The target was a type III effector from Pseudomonas: MPIDSSRYLNASTQNFHSYANKYQDIAPTSQSTTGSWTSHPSGSSYAAKDYPKLPNTKERDLDAELHLAGWATTPRTRTATVTNVKKPEDLNIAKTPNTITKFVVTRDGQMAIANISKDVAPKMISHPATAELGVGAGQSNNIVSAGYLKQTMTGRTHLSNTSGHYLPTKENMRPAQDYLEKIGVKSTKSQLGVF

The starting antibody Fv: VH: QVQLQQSGPRLVRPSQTLSLTCAISGDSVSNYLASWSWIRQSPSRGLEWLGRTDPDNPRDNEYAVSVKSRITVNPDTSRNQFTLQLNSVTPEDTALYYCARQSLDESEPDFYYWGQGTLVTVSS VL: QSALTQPASVSGSPGQSITISCTGTSSVVGYLIPLTWYQQHPDKAPKVLLYYVSLRPSGVSSRFSGSKSGNTASLTISGLQAEDQADYHCSSLDSSRLRVFGGGTKLTVL

In silico complex, binder last:
């Protein structure tokens, strides 16, 4: 299945410009040097901009990951779909059999999901690629929450704090729970997944 | 660490059912970010993927076309293991059988964890 | 017949670079992006060497590299060493999104 090069070229050109500025700061010092993130009280709903950013620990892989994501999302292969989540119905794709669903939440208050066929393995669309395709160029550097989500038949959304790129803690699920609550979706945190 | 330990008979007669078990430690067979596969290897066919679990629904398990009519892969949550059953075996089913874990998350590539292998001979 | 074709054997001397090919048939063309290379020593299970054509897991030597051109993926081993003597398998998806393996390549280090 050929990669849609016109899609990649347009995204890559804008992405490379904004991404070259990121690569000037190879060490993740920007998070540590800005570094006075307050802890948030339990039970409070905060705007996404109030949460600390999660650095992408695999920034060097992004160009290859966007190439893979282009392949996975082309109409002919259709092994994955990326969705900007604006309303509860946008999560319905997570109920699709034989799929898994990744999520990201950006600091500017947007959520994207990638619904990926289990046949092709989850790295076909990385968490950073989900942000770039679902929210916009450069947004992989603007993440406050990342992980996996699962919809139950009862309509609840379970979140798992799993990402090899962003290394979220269980507490980093809060921005995603806040976003889901804003759009009227109940959620729980789960540690189900790889031990 | 994830470890996969295989068990089962090494000799099976033609027309009978081959049954193998893969016990899991360091993970759960119910982990929805993993699928559990059987892969076999023979000199004539090389590596051949046979099938995998679906962590949510056994009706959605996926099987290779070549064995789909004869194969079942079953998780066993209470014993934290999964099994292979291959019906109506012939000598062409003689192979080294592996169980393997396919990660469905970003933390590891593809089939990273494998069982030790079980050589199964199908003969009279 | 496998949907992925590899040469049956390749040989090289210590210090040389060698390349192992994996070519998709028409049923695999366009699916080589999710291609994984495995190394398998005698009496051992396969070990992931490269995935998604060219990505290298932690702990795998940079002497192993991958590339793709058209419907052929290539594994290159530079600075060949005795312990590189093994079987090498490629794996990807067929047009029905089912897992397939190439026939395997035996690498002999002379």

All structures and binding effects described here were computed, and would need confirming by experiment.

The first mutant combined heavy-chain D56F and S103V (numbered sequentially along each chain). D56, in CDR-H2, had formed a salt bridge with target K150, while S103, in CDR-H3, grazed target A121 and P122. The result was predicted to be a far looser binder than the starting design, which remained the baseline. No reliable pose emerged, so the lost charge pair and the added bulk were only possible causes.

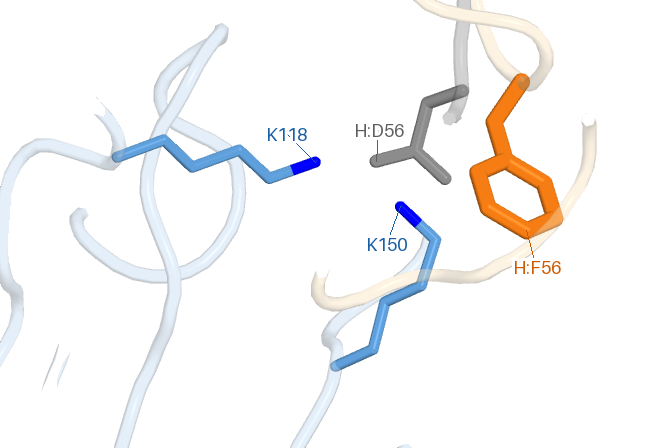
Heavy-chain D56F beside target K118 and K150, with the old side chain gray, the new one orange and target residues blue. Throughout, dashed lines are the polar contacts of just the one model drawn; a bond that most other predictions lack is treated as absent in the text.

Light-chain P34V replaced a CDR-L1 proline that rested against target W71 and M124. This mutant was predicted to perform better and became the baseline. Valine kept both partners, so the contacts did not readily explain the gain. It may have covered the same nonpolar patch while freeing the backbone from proline's ring.

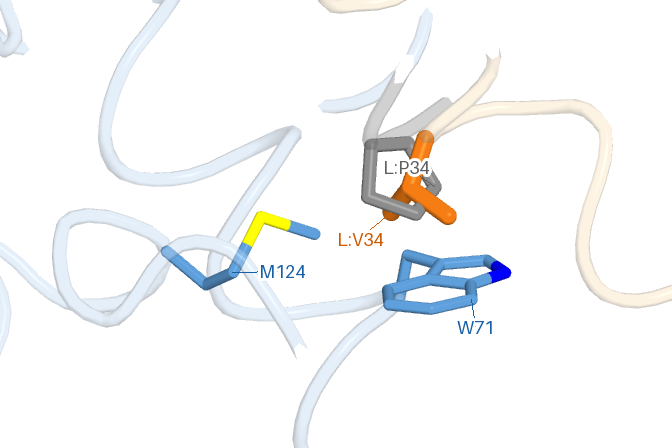
Light-chain P34V with target W71 and M124.

Light-chain V34Y put an aromatic ring where valine had met target W71 and M124. The modelled association was strongly disfavored relative to the baseline, and valine stayed. The complex could not be placed with confidence, but tyrosine was plausibly too large for a site that accepted proline and valine.

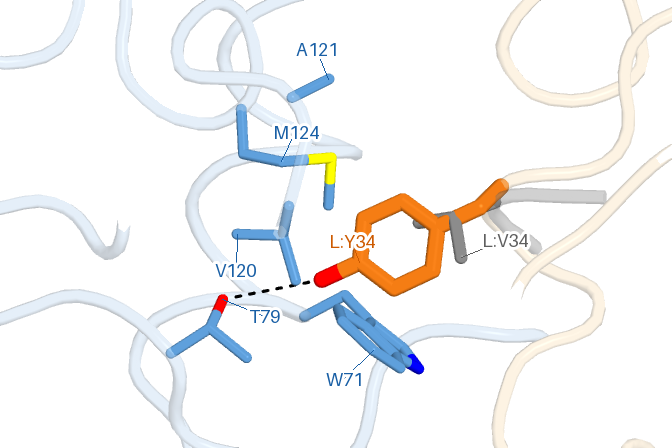
Light-chain V34Y among target W71, V120, A121 and M124.

Heavy-chain D60V, in CDR-H2, was paired with light-chain Y31T, in CDR-L1. The old residues had touched target P97 and W71, respectively. The swaps were expected to leave affinity about the same and were not kept. In a shifted pose, valine met target N98 and threonine still reached target W71, suggesting that both positions had some latitude.

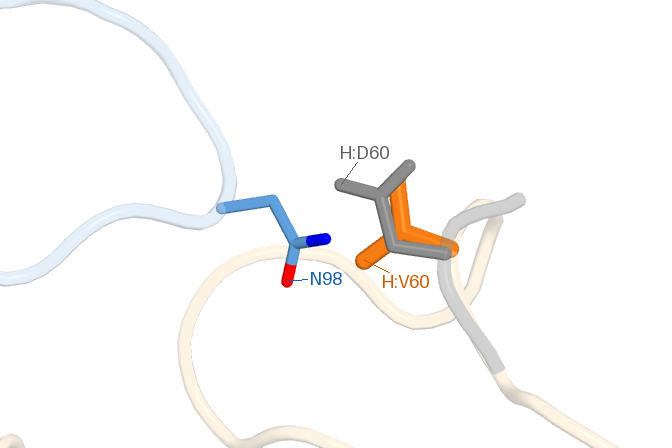
Heavy-chain D60V near target N98, with the old binder laid onto the new pose.

Heavy-chain Q102R came with light-chain G30E. The CDR-H3 glutamine had only brushed target K118 and A121, and the CDR-L1 glycine had hydrogen-bonded through its backbone to target W71. In predicted binding, the advantage went to the mutant, which became the baseline. Arginine bonded to the backbone of target K118 and lay against target D119 and P122, whereas glutamate merely skimmed target W71, R76 and T77. A long, positive hydrogen-bond donor plausibly suited a loop bearing an aspartate, though neither swap was tested alone.

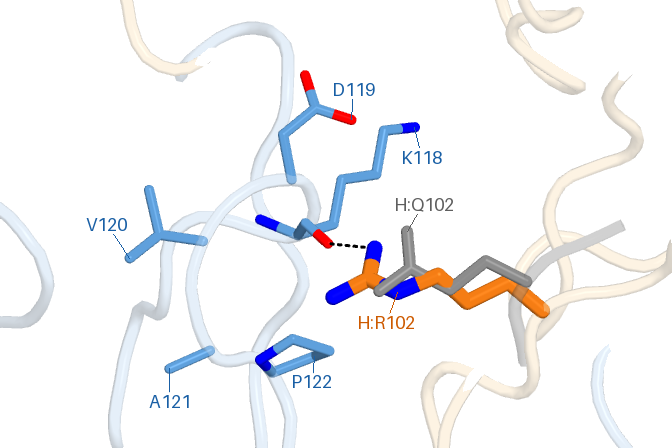
Heavy-chain Q102R beside the target loop from K118 to P122.

Light-chain R97Y changed a CDR-L3 arginine that bonded to the backbones of target T77 and R78 and leaned on target R78 and V120. The mutant was predicted to stick less well than the baseline and was dropped. Tyrosine kept the bond to target T77 and touched target T79 and D119, but the bond to target R78 disappeared and the pose moved. Arginine's reach to both backbone groups apparently outweighed the cost of a nearby like charge.

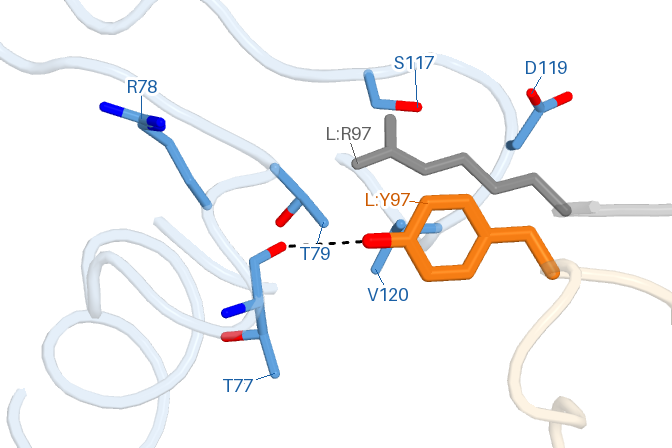
Light-chain R97Y with target T77, R78, T79 and D119.

Heavy-chain E106T accompanied light-chain Y52V. The CDR-H3 glutamate had formed a salt bridge with target K102 and hydrogen bonds with target H127, G164 and H165. The CDR-L2 tyrosine had lain against target K123 and M124 and bonded to their backbones. The computed result was a looser binder, so the baseline stood. In the altered pose, threonine touched target K123 and valine touched target L68 and M124, both without hydrogen bonds. Lost polar contacts may have mattered, but the two effects could not be separated.

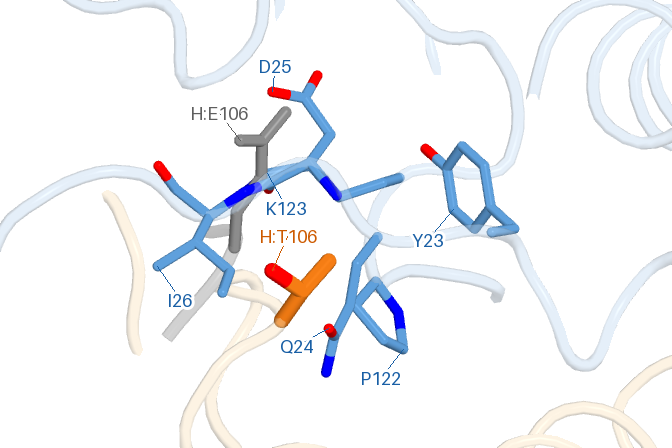
Heavy-chain E106T near target P122, K123 and Y23 to I26, with the old binder laid onto the new pose.

Heavy-chain R102I and light-chain Y52W replaced the side chains that bonded to the target backbone at K118 and at K123 and M124, respectively. The mutant performed worse than the baseline in the predictions and was set aside. As the pose shifted, isoleucine met target P122 and tryptophan covered target L68, K123 and M124, but neither kept the bonds. Nonpolar contact seemed an inadequate substitute along this loop.

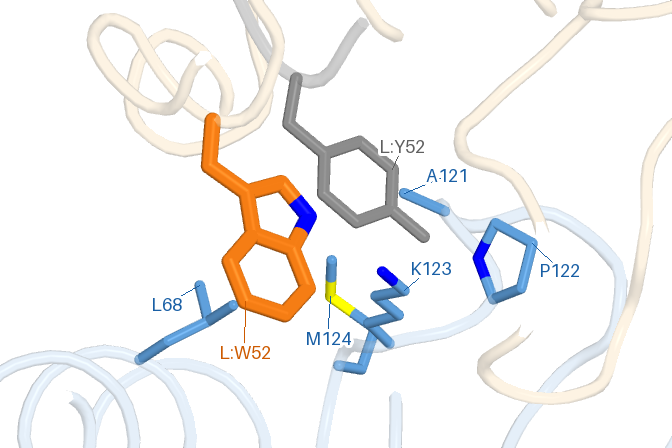
Light-chain Y52W with target L68, K123 and M124.

Heavy-chain Y32R was combined with light-chain R99E. The CDR-H1 tyrosine had nestled among target K150, H158, G193 and F195, bonding to H158 and G193, while the CDR-L3 arginine hardly reached target D119. Predicted association was disfavored, and the baseline was retained. The pose changed, with the new arginine still touching target F195 but sitting close to the positive K150, and the glutamate finding no steady partner. Charge repulsion and lost aromatic packing were likely contributors.

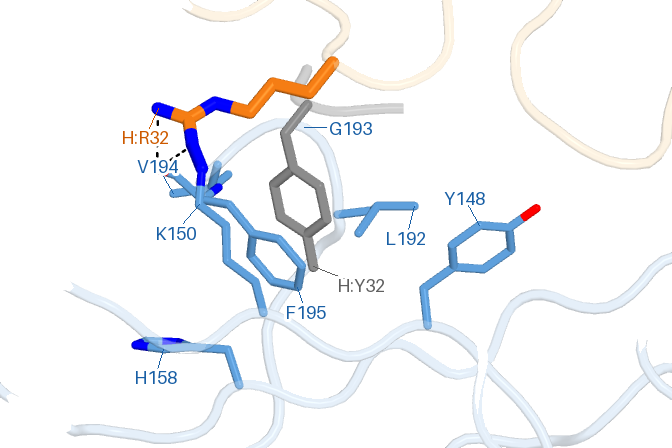
Heavy-chain Y32R among target K150, H158, G193 and F195.

Heavy-chain E106G removed the side chain that engaged target K102, H127, G164 and H165. The swap was expected to leave affinity roughly intact and was not adopted. Glycine only grazed target P122, but in the shifted pose heavy-chain Y32 traded target H158 for I100 and bonds to the backbones of T101 and L149. These may have compensated, or glutamate's bonds may barely have repaid the cost of shedding water. Losing glutamate therefore seemed insufficient to explain the earlier E106T and Y52V result.

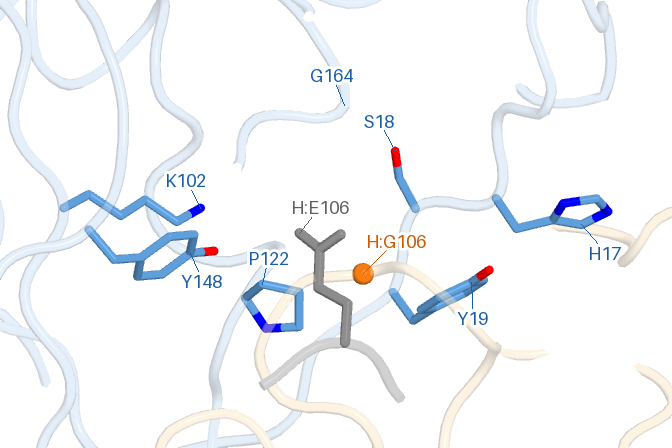
Heavy-chain E106G with target K102, P122, Y148 and G164.

Heavy-chain P109G altered a CDR-H3 proline at the edge of target K123, while light-chain Y52H replaced the tyrosine bonded to target K123 and M124. Predicted binding was about a tie, leaving the baseline unchanged. Glycine made no lasting contact, and histidine lay against both target residues without the bonds. A modest-sized ring may have sufficed, perhaps helped by a shift that again brought heavy-chain Y32 to target T101 and L149.

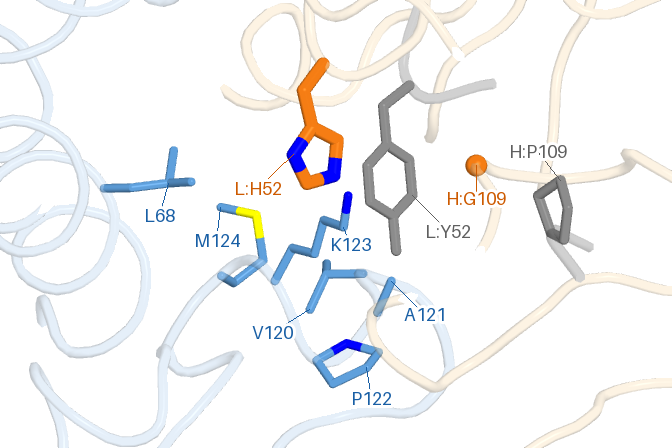
Light-chain Y52H and heavy-chain P109G near target L68, K123 and M124.

Heavy-chain Y32F removed the hydroxyl from the ring beside target H158, and heavy-chain D110I replaced a CDR-H3 aspartate that brushed target K123. This mutant was predicted to stick far less well than the baseline and was discarded. Phenylalanine touched target Y148, K150, S160 and G193 without hydrogen bonds, isoleucine met target A121, and heavy-chain R52 lost its salt bridge to target D119. The missing hydroxyl, a disturbed CDR-H3 or both could have been responsible.

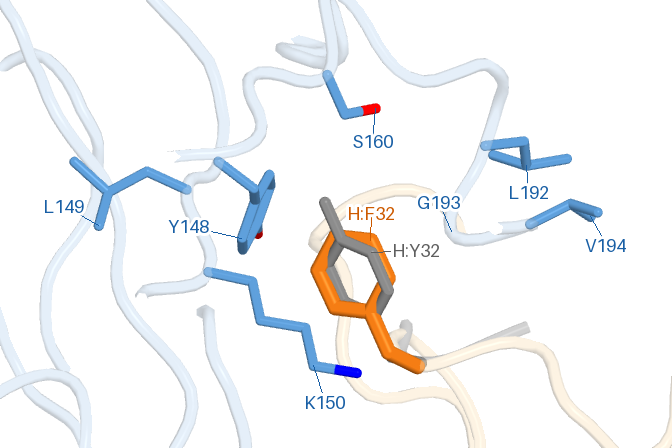
Heavy-chain Y32F among target Y148, K150, S160 and G193.

Heavy-chain S30H enlarged a CDR-H1 residue that scarcely met target G193. The modelled binder was about as tight as the baseline, and serine stayed. Although the pose moved, histidine made the same glancing contact, as might be expected at the rim of an interface.

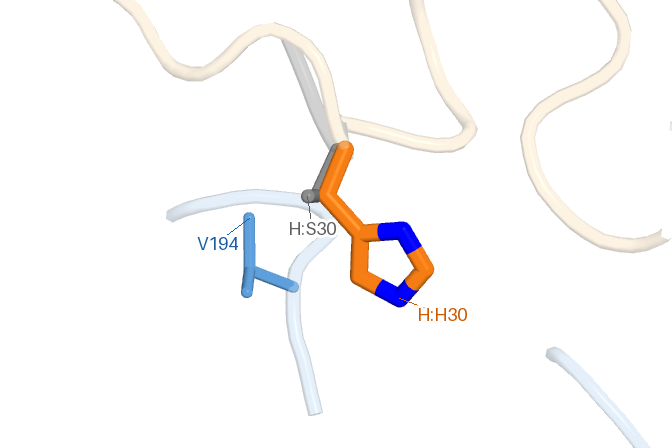
Heavy-chain S30H near target V194, with the old binder laid onto the new pose.

Heavy-chain D54N and N57S both lay in CDR-H2, where D54 had formed a salt bridge with target K118 and N57 had lacked a steady partner. The computed association was favored over the baseline, and both swaps were carried forward. In a shifted pose, the new asparagine rested on target K118 and bonded to target N98, while serine bonded to that residue's backbone. Together, the small neutral groups apparently suited this exposed loop better than the charge pair had.

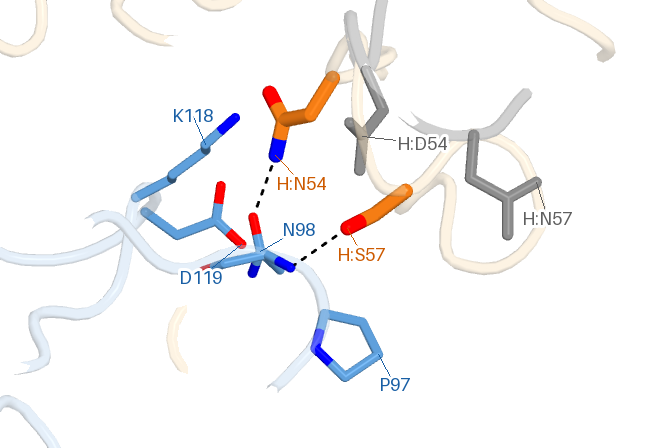
Heavy-chain D54N and N57S with target P97, N98, K118 and D119.

Light-chain E30G and V34A trimmed CDR-L1. By then the glutamate had a salt bridge to target R76 and a backbone bond to target W71, against which the valine also rested. The swaps were expected to lower affinity greatly and were rejected. Glycine kept the backbone bond but lost the salt bridge, and alanine left target W71, only grazing M124. Either loss could have contributed.

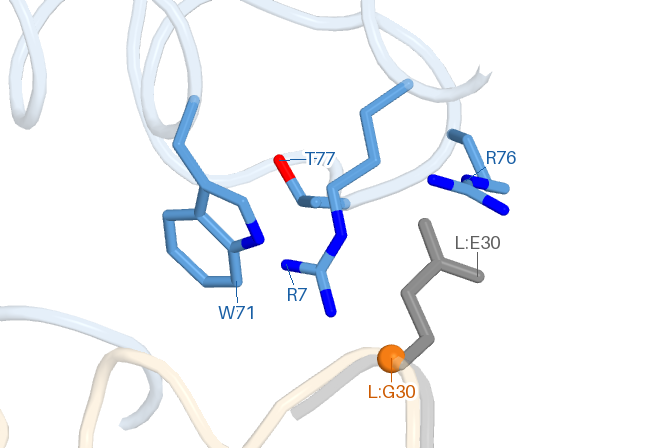
Light-chain E30G with target W71, R76 and T77.

The best design carried heavy-chain D54N, N57S and Q102R with light-chain G30E and P34V, and was predicted to bind far better than the start, with a confidently modelled interface.

Its sequence was: VH: QVQLQQSGPRLVRPSQTLSLTCAISGDSVSNYLASWSWIRQSPSRGLEWLGRTNPDSPRDNEYAVSVKSRITVNPDTSRNQFTLQLNSVTPEDTALYYCARRSLDESEPDFYYWGQGTLVTVSS VL: QSALTQPASVSGSPGQSITISCTGTSSVVEYLIVLTWYQQHPDKAPKVLLYYVSLRPSGVSSRFSGSKSGNTASLTISGLQAEDQADYHCSSLDSSRLRVFGGGTKLTVL

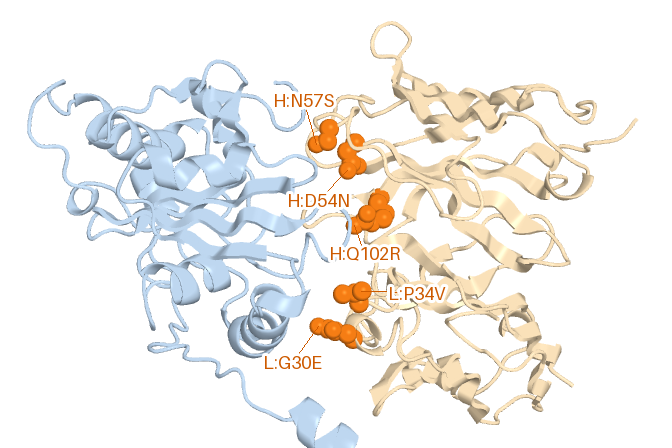
The whole final complex, with the target pale blue, the binder pale orange and side chains that differ from the start as orange spheres.

The predictions favored a binder that combined hydrogen bonds to the target's backbone with closely fitted packing. Along the target loop from K118 to M124, this meant arginines at heavy-chain 52 and 102 and a tyrosine, or possibly histidine, at light-chain 52. Heavy-chain Y32 supplied a ring and a hydroxyl near target T101, L149 and K150, while heavy-chain L33 and L104, never varied, covered target I100. Small neutral polar residues at heavy-chain 54 and 57 suited target N98. On the light chain, the preferred residues were valine at 34 against target W71, glutamate at 30 beside target R76, and arginine at 97 for the backbone of target R78. Heavy-chain 30 tolerated histidine, and heavy-chain 106 tolerated glycine despite its many contacts.

The predictions disfavored tyrosine at light-chain 34 or 97. On the less certain evidence of paired swaps, they also argued against trimming light-chain 30 and 34, replacing heavy-chain Y32, putting valine or tryptophan at light-chain 52, and exchanging the charges at heavy-chain 56, 102 or 110 for nonpolar side chains.